# Refining a nanobody against a DUF3427 domain-containing protein

The target is a DUF3427 domain-containing protein from Bacillota.

Target sequence, possibly a single domain of the protein: MPFQRLSKQCCKTQISIIILEELVDFGISRYHANYCNRYQNTDLVLYQKYTYEDVCRLLNWERNEVPLNIGGYKFDKKTKTFPIFINYDKQNDISDTTKYEDHFVGDNHLIAISKSGRTIASEDVQNFLHAKERGIDVQLFVRKNKDDKISKEFYYLGRVNATGQVKEFVMPNTDKTAVEIEWVLDTPVREDIYEYIVNG

Starting nanobody (VHH), numbered sequentially like the target and not by an antibody scheme: QVQLVESGGGLVQAGGSLRLSCTASGRTDDIYSWAWFRQAPGKEREFLATVTPDDDDAYYMDSVKGRFTISRDKGKNTVYLQMDSLKPEDTAVYYCTAYQDGPTGERYWGQGTQVTVSS

In silico complex, binder last:
Amino acid sequence: MPFQRLSKQCCKTQISIIILEELVDFGISRYHANYCNRYQNTDLVLYQKYTYEDVCRLLNWERNEVPLNIGGYKFDKKTKTFPIFINYDKQNDISDTTKYEDHFVGDNHLIAISKSGRTIASEDVQNFLHAKERGIDVQLFVRKNKDDKISKEFYYLGRVNATGQVKEFVMPNTDKTAVEIEWVLDTPVREDIYEYIVNG
Amino acid sequence: QVQLVESGGGLVQAGGSLRLSCTASGRTDDIYSWAWFRQAPGKEREFLATVTPDDDDAYYMDSVKGRFTISRDKGKNTVYLQMDSLKPEDTAVYYCTAYQDGPTGERYWGQGTQVTVSS
């Protein structure tokens, strides 16, 4: 009786302590997974999907500057963050089409086109080309155009760096130029995401 | 509001040199950047070189890097293209272009100057 009674009471107490410790450990593990999976001093997680609004909030942009018209990219001077948003069209067999479109040339190498009317000397292009020395954080978000009917979210693909390869081109049927910029991703795109974006 | 006039084109033998000039007139305030393009028959206009406002940065296509040098004379609203070691494939009409900064931004093109490189 005393031994079994003490054993059952110790077992109840030990089970309660074990359950409490498991709840604390679960909370700690969930906290670490969320913050340990964050990409290199950002609140972003590789291959998670984000809306424009999510990105502005997670980059700590001012609330009153929720960008209704980010377009393809926007530089935030206060935070020195420069997110790029690409609506990726399926690559064709027609090389002329890819000549004037954003396209991957490998899982870590992207050719991206500036906004219309830009030159290499344009402020936004110069900020891209000199981002590292200017302390500007350039981040890549990509989605397929087909997905914009289902969701307004982009895959986060991490940071990108300009290689220094850059050229102007005359936009078809205009006298305006745009700028082609060559980018290298810090982290190659995970194969399943890459295949989905490029080929799916 | 801005007119660009190219000069210095002509016929030159392979291995030779030419210096193109482009002078802006009219409302030349706030010209922000200068560039040279060329167009061979049947081809699209091809970017060659540009110089940024502070003249410390010049950008070149690989096909002309080391042979061509872009520069400008801020006092004369003039940009130059020094072309050395010319090849027959450099034969084209060469266009000057300038971008004027402003709310809408305006890009102006010259009428072009012919460069012909004989073998």
């Amino acid at each position: 009786m005393p031994f079994q009674r003490l054993s059952k009471q110790c077992c109840k107490t030990q089970i309660s302590i074990i359950i409490l410790e498991e709840l604390v450990d679960f909370g700690i593990s969930r906290y670490h997974a969320n913050y340990c999976n964050r990409y290199q001093n950002t609140d972003l997680v590789l291959y998670q999907k984000y809306t424009y609004e999510d990105v502005c909030r997670l980059l700590n942009w001012e609330r009153n500057e929720v960008p209704l018209n980010i377009g393809g990219y926007k530089f935030d001077k206060k935070t020195k963050t420069f997110p790029i948003f690409i609506n990726y069209d399926k690559q064709n067999d027609i090389s002329d089409t890819t000549k004037y479109e954003d396209h991957f040339v490998g899982d870590n190498h992207l050719i991206a086109i500036s906004k219309s009317g830009r030159t290499i000397a344009s402020e936004d292009v110069q900020n891209f080309l000199h981002a590292k020395e200017r302390g500007i954080d350039v981040q890549l978000f990509v989605r397929k155009n087909k997905d914009d009917k289902i969701s307004k979210e982009f895959y986060y693909l991490g940071r990108v760096n300009a290689t220094g390869q850059v050229k102007e081109f005359v936009m078809p049927n205009t006298d305006k130029t745009a700028v082609e910029i060559e980018w290298v991703l810090d982290t190659p795109v995970r194969e399943d995401i890459y295949e989905y974006i490029v080929n799916g | 509001q801005v007119q660009l006039v190219e000069s210095g084109g002509g016929l030159v033998q392979a291995g030779g040199s030419l210096r193109l000039s482009c002078t802006a007139s009219g409302r030349t305030d706030d010209i922000y950047s200068w560039a040279w393009f060329r167009q061979a028959p049947g081809k699209e206009r091809e970017f060659l070189a540009t110089v940024t406002p502070d003249d410390d940065d010049a950008y070149y296509m690989d096909s002309v890097k080391g042979r061509f040098t872009i520069s400008r004379d801020k006092g004369k609203n003039t940009v130059y293209l020094q072309m050395d070691s010319l090849k027959p494939e450099d034969t084209a009409v060469y266009y000057c272009t300038a971008y004027q900064d402003g709310p809408t931004g305006e890009r102006y093109w010259g009428q072009g100057t012919q460069v012909t490189v004989s073998s």

Every structure here is a model, and every verdict on binding is a prediction drawn from it, not a measurement.

1. S33N is worth a look, because it is predicted to impair binding severely compared with the starting design, our first template. The binder's Ser33, in CDR1, only brushes the target's Thr119 and Ala121, yet with asparagine there the nanobody can no longer be placed reliably on the target. The larger amide may lack room in these surroundings, though that is a guess without a trustworthy structure. Ser33 stays.

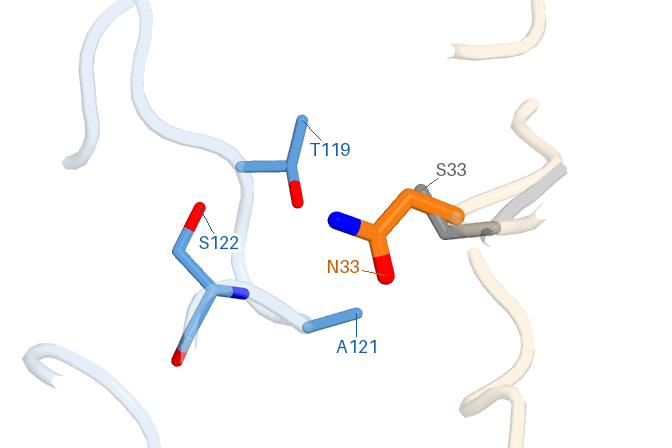
S33N overlaid on the template's pose, with the old side chain in gray, the new one in orange, and the target's Thr119, Ala121 and Ser122 in blue. Each close-up shows one of several predicted models, with close polar atoms joined by dashes; a bond that most other predictions lack is treated as absent in the text.

2. Relative to the template, Y32N+S33A+R107D greatly weakens the predicted association. In the template, CDR1's Tyr32 rests against the target's Ala121 and hydrogen-bonds to its backbone, with Ser33 at the margin. CDR3's Arg107 forms a salt bridge with the target's Glu168, and both leans on and hydrogen-bonds to Thr177. The variant has no convincing bound arrangement. An aspartate facing Glu168 could turn attraction into repulsion, but with three simultaneous changes the blame cannot be assigned. None is kept.

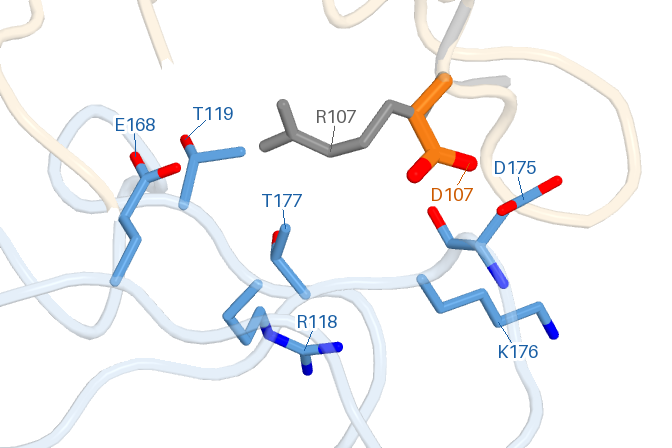
R107D overlaid on the template's pose, among target residues including Glu168, Asp175 and Thr177.

3. As far as predicted binding goes, Y99R is highly detrimental. The binder's Tyr99, in CDR3, lies against the target's Thr119, whereas the arginine variant settles into no dependable position. A long, charged side chain may be hard to accommodate beside this small, neutral threonine. The starting design remains the template.

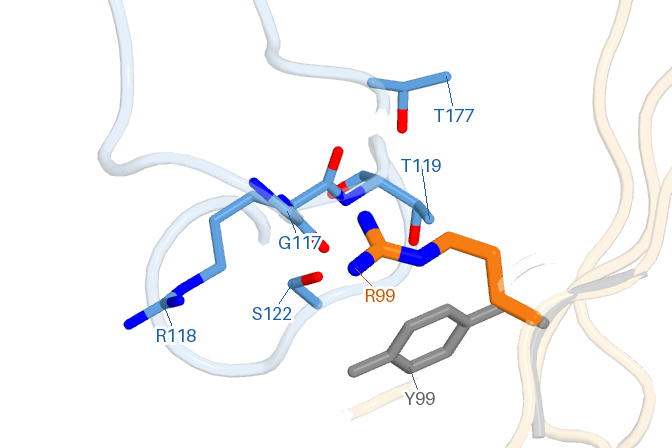
Y99R overlaid on the template's pose, with target residues including Gly117, Arg118 and Thr119.

4. Y99S deserves a look, because it improves modeled binding. Serine gives up most of the tyrosine's contact with the target's Thr119, but the binder's CDR1 makes up for it: Tyr32 gains hydrogen bonds to the target's Thr119 and Ser122, and Ser33 now nestles against Thr119. Removing a bulky ring seems to let the neighboring loop fit better, which would also be consistent with arginine's poor showing. Y99S joins the template.

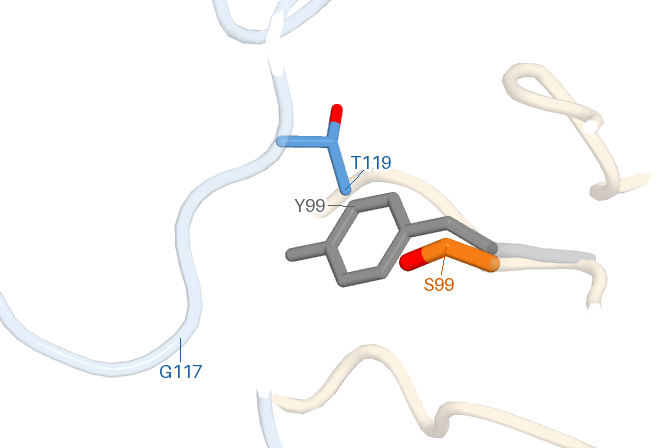
Y99S beside the target's Gly117 and Thr119.

5. Compared with the new template, D57R strengthens the predicted association. This CDR2 position only grazes the target's His130, both before and after, so direct contacts do not explain the gain. One possibility is longer-range electrostatics, since the helical stretch carrying His130 also bears acidic residues such as Glu133, which could favor arginine over aspartate. The template now carries D57R+Y99S.

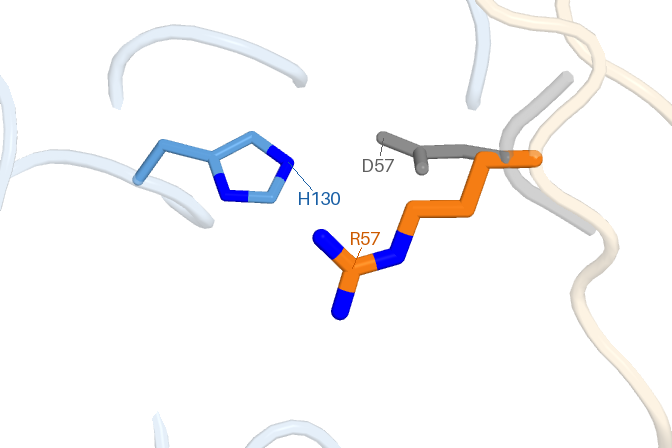
D57R with the target's His130.

6. For predicted binding to the target, T50Q is strongly detrimental. The binder's Thr50, in CDR2, sits against the target's Ile120. Glutamine keeps that contact and adds hydrogen bonds to Thr119, Glu168 and the Ile120 backbone, while the binder's Arg57 gains a hydrogen bond to the target's His130 and a salt bridge to Glu133. However, the binder's Ser33 and Phe37 lose their packing against the target's Thr119 and Glu168, respectively. The longer side chain may disturb a close fit, and its hydrogen bonds may not repay the cost of taking an amide out of water. Thr50 stays.

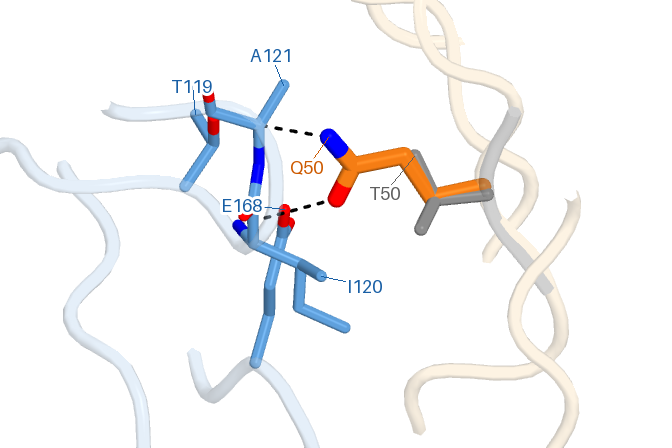
T50Q among the target's Thr119, Ile120, Ala121 and Glu168.

7. T52V merits a look, because it barely moves predicted binding. CDR2's Thr52 rests on the target's Ala121. Valine, which has nearly the same shape with a methyl in place of the hydroxyl, keeps that contact and also reaches Gln126. Nearby, the binder's Arg57 picks up a hydrogen bond to the target's His130. The hydroxyl appears dispensable, but the added contacts bring no clear advantage, and the template is unchanged.

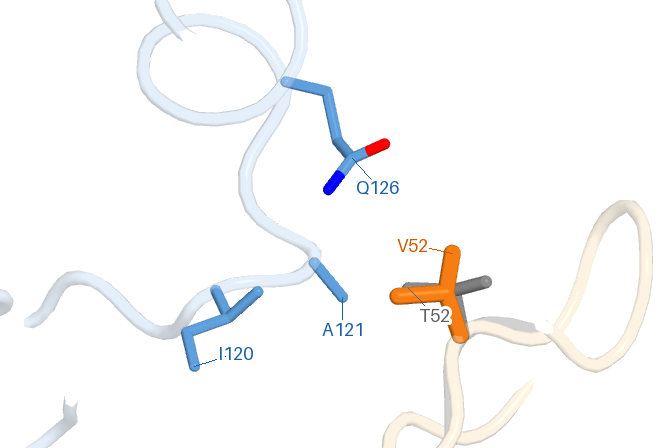
T52V with the target's Ile120, Ala121 and Gln126.

8. Relative to the template, S99N leaves the modeled association about the same. Asparagine at this CDR3 position presses on the target's Thr119, which serine only skims. In exchange, the binder's Ser33 eases away from Thr119 and its Phe37 from the target's Glu168. The gain and losses may cancel, suggesting that position 99 accepts compact polar residues. Ser99 stays.

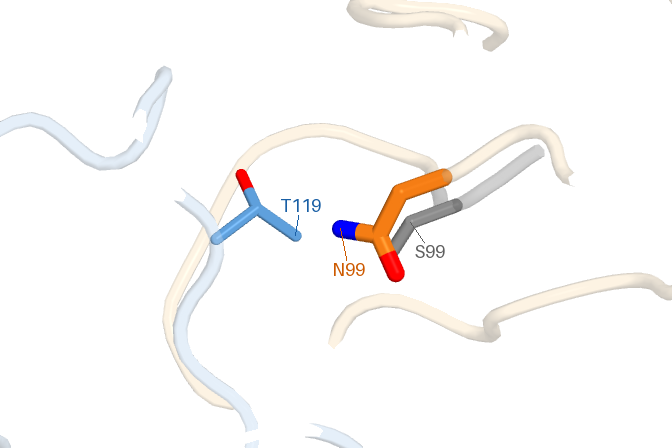
S99N next to the target's Thr119.

9. As far as predicted binding goes, S33N on the current template is neutral. The binder's Ser33 lies against the target's Thr119 and hydrogen-bonds to it. Asparagine rests on Ala121 instead, and the binder's Phe37 loses its packing with the target's Glu168. The same change is very damaging in round 1, before Y99S and D57R. Perhaps the smaller residue at 99 leaves room for it, a reminder that a substitution's effect depends on its background. The template keeps Ser33.

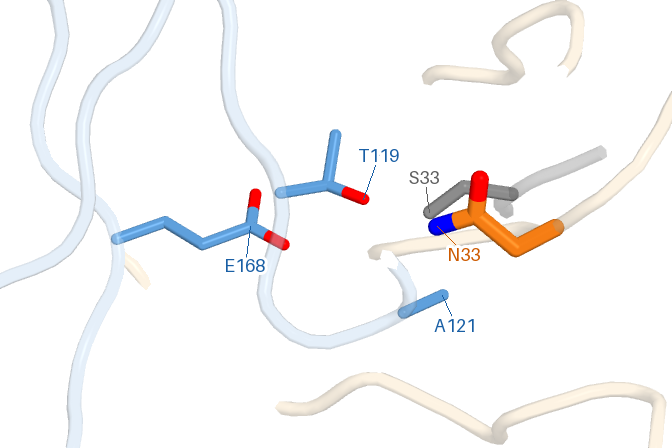
S33N with the target's Thr119, Ala121 and Glu168.

10. T52N is worth examining, because it is expected to impair binding. Asparagine still sits against the target's Ala121, and the binder's Arg57 gains the same hydrogen bond to the target's His130 seen with valine, so the contacts do not account for the loss. Since threonine and valine perform alike, this CDR2 site may prefer a compact, beta-branched shape to a more polar amide. The change is dropped.

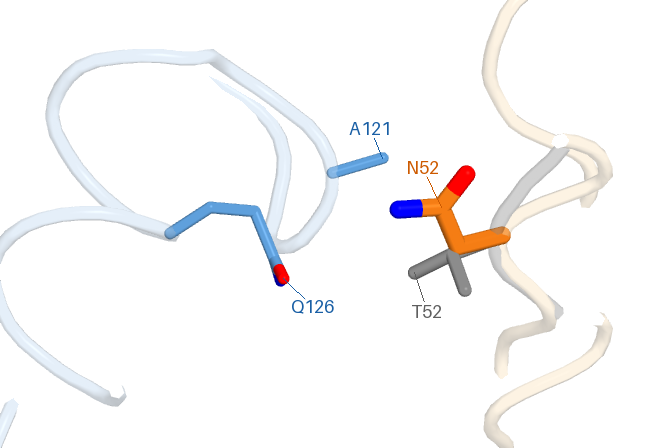
T52N beside the target's Ala121 and Gln126.

11. Set against the template, D30G+T52V+P103D strengthens the predicted association. Position 30, in CDR1, has no lasting contact with the target as either residue. Val52 again adds the target's Gln126 to its contact with Ala121. In CDR3, Pro103 makes no consistent contact, and its replacement puts a negative charge near the target's Glu123 and Asp124, which would normally be unfavorable. The binder's Arg57 now lies against the target's His130 and hydrogen-bonds to it, while its Ser33 loosens from the target's Thr119. T52V alone is neutral in round 7, so the gain presumably needs at least one of the others, perhaps through altered loop flexibility. All three enter the template.

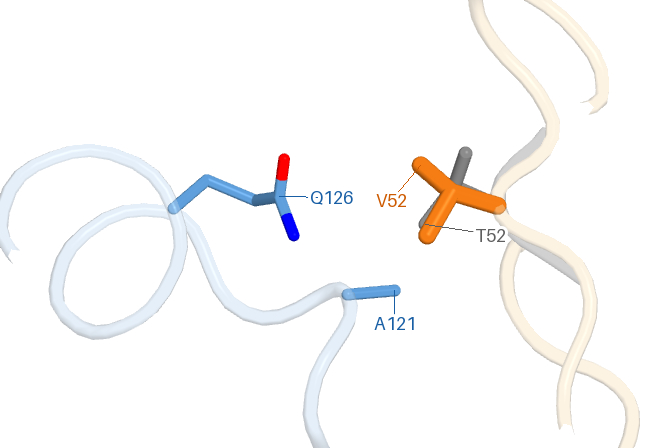
T52V with the target's Ala121 and Gln126.

12. Where modeled binding is concerned, S33N+A35S+S99N is detrimental. All three original binder residues touch the target only lightly. In CDR1, Asn33 now hydrogen-bonds to the target's Thr119 and rests on Ala121, and Ser35 hydrogen-bonds to the target's Glu168. CDR3's Asn99 merely brushes the target's Gly117 and Thr119. These contacts offer no obvious cause. Each asparagine is tolerated separately on the previous template, so the pair may crowd the space around Thr119, but this round does not isolate that effect. The template stands.

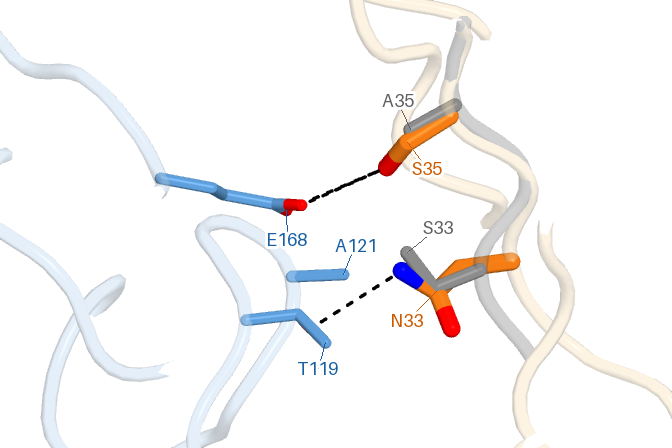
S33N+A35S with the target's Thr119, Ala121 and Glu168.

13. S33T+G105A+R107Y is worth a look, because it sharply impairs predicted binding. The binder's Thr33 settles against the target's Ala121, and in CDR3, Ala105 loses glycine's faint contact with the target's Gly117 and Lys176. Tyr107 lies against the target's Thr119 and Thr177, but lacks arginine's salt bridge to Glu168 and hydrogen bond to Thr177. A new hydrogen bond from the binder's Arg45 to the backbone of the target's Thr174 does not compensate. As in round 2, losing Arg107 is the likeliest cause, though it is again mixed with other changes. All three are discarded.

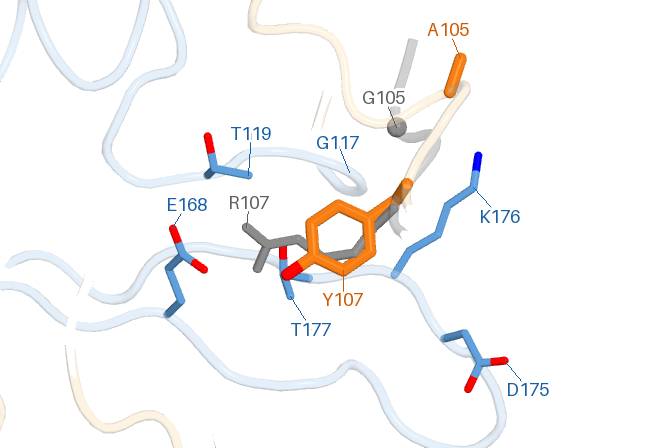
G105A+R107Y among target residues including Thr119, Glu168, Lys176 and Thr177.

14. Relative to the template, A35S does not appreciably alter the predicted association. The binder's Ala35 scarcely reaches the target's Glu168, while serine donates a hydrogen bond to it. That bond may simply replace one with water, for little net gain. The result also indicates that A35S alone does not explain the loss in round 12. Ala35 stays.

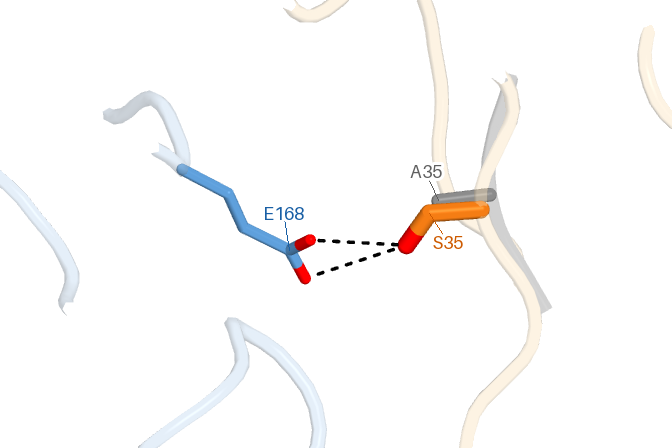
A35S next to the target's Glu168.

15. As far as computed binding goes, Y32N is neutral. The binder's Tyr32 hydrogen-bonds to the target's Thr119 and leans on Ala121, whereas asparagine retains only a glancing contact with Ala121. The binder's Tyr59 also loses a hydrogen bond to the target's His130, but its Asp103 is no longer close to the target's Glu123. Reduced repulsion may offset the lost contacts, or the ring may contribute less than it appears to. The template keeps Tyr32.

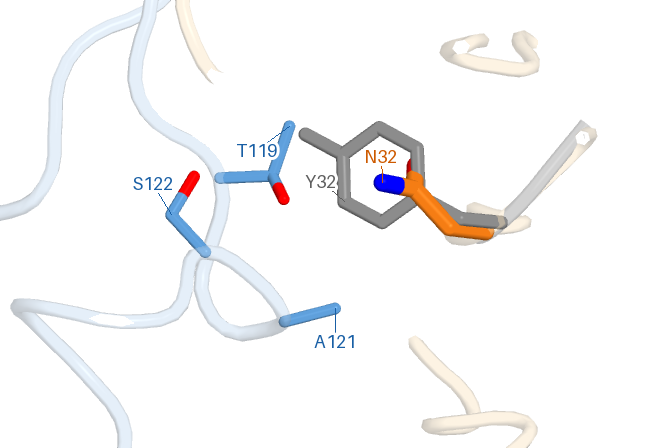
Y32N with the target's Thr119, Ala121 and Ser122.

The best design is the template from round 11, carrying D30G+T52V+D57R+Y99S+P103D. It is predicted to bind far better than the starting nanobody, and its interface is modeled with confidence.

Final sequence: QVQLVESGGGLVQAGGSLRLSCTASGRTDGIYSWAWFRQAPGKEREFLATVVPDDDRAYYMDSVKGRFTISRDKGKNTVYLQMDSLKPEDTAVYYCTASQDGDTGERYWGQGTQVTVSS

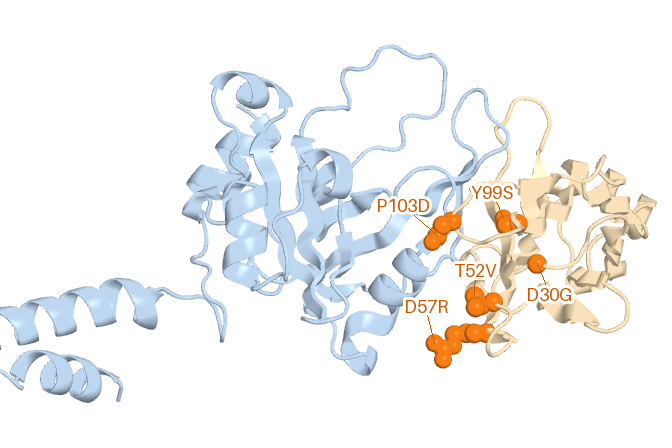
The final complex, with the target in pale blue, the binder in pale orange, and side chains that differ from the start as orange spheres.

What does this target want from a binder? The predictions favor a broad, largely hydrophobic face, much of it supplied by the framework. The binder's Phe37, Arg45, Phe47, Met61 and Trp109 together cover the target's Ile120, Asp175 and the strand bearing Lys167, Glu168 and Val170. CDR2's Tyr59 rests on the target's Ile120, Leu129 and Val166. None of these binder positions is varied, so their importance is inferred from contacts alone.

In the binder's loops, the predictions favor arginine at 107, paired with the target's Glu168 and Thr177, and arginine over aspartate at 57, near the target's His130. Facing the target's Thr119 to Ala121 loop, they favor compact side chains: threonine at 50, valine or threonine at 52, and serine or asparagine at 99. Serine is the safer choice at 33, while 32 tolerates asparagine and 35 tolerates serine. Gly30 and Asp103 are supported only as a set with Val52.

The models argue against tyrosine or arginine at 99, glutamine at 50, asparagine at 52, the S33N+A35S+S99N combination, and probably any loss of Arg107. On this surface, extra hydrogen bonds are a poor guide to predicted binding, and a side chain's fit with its neighbors appears to matter more.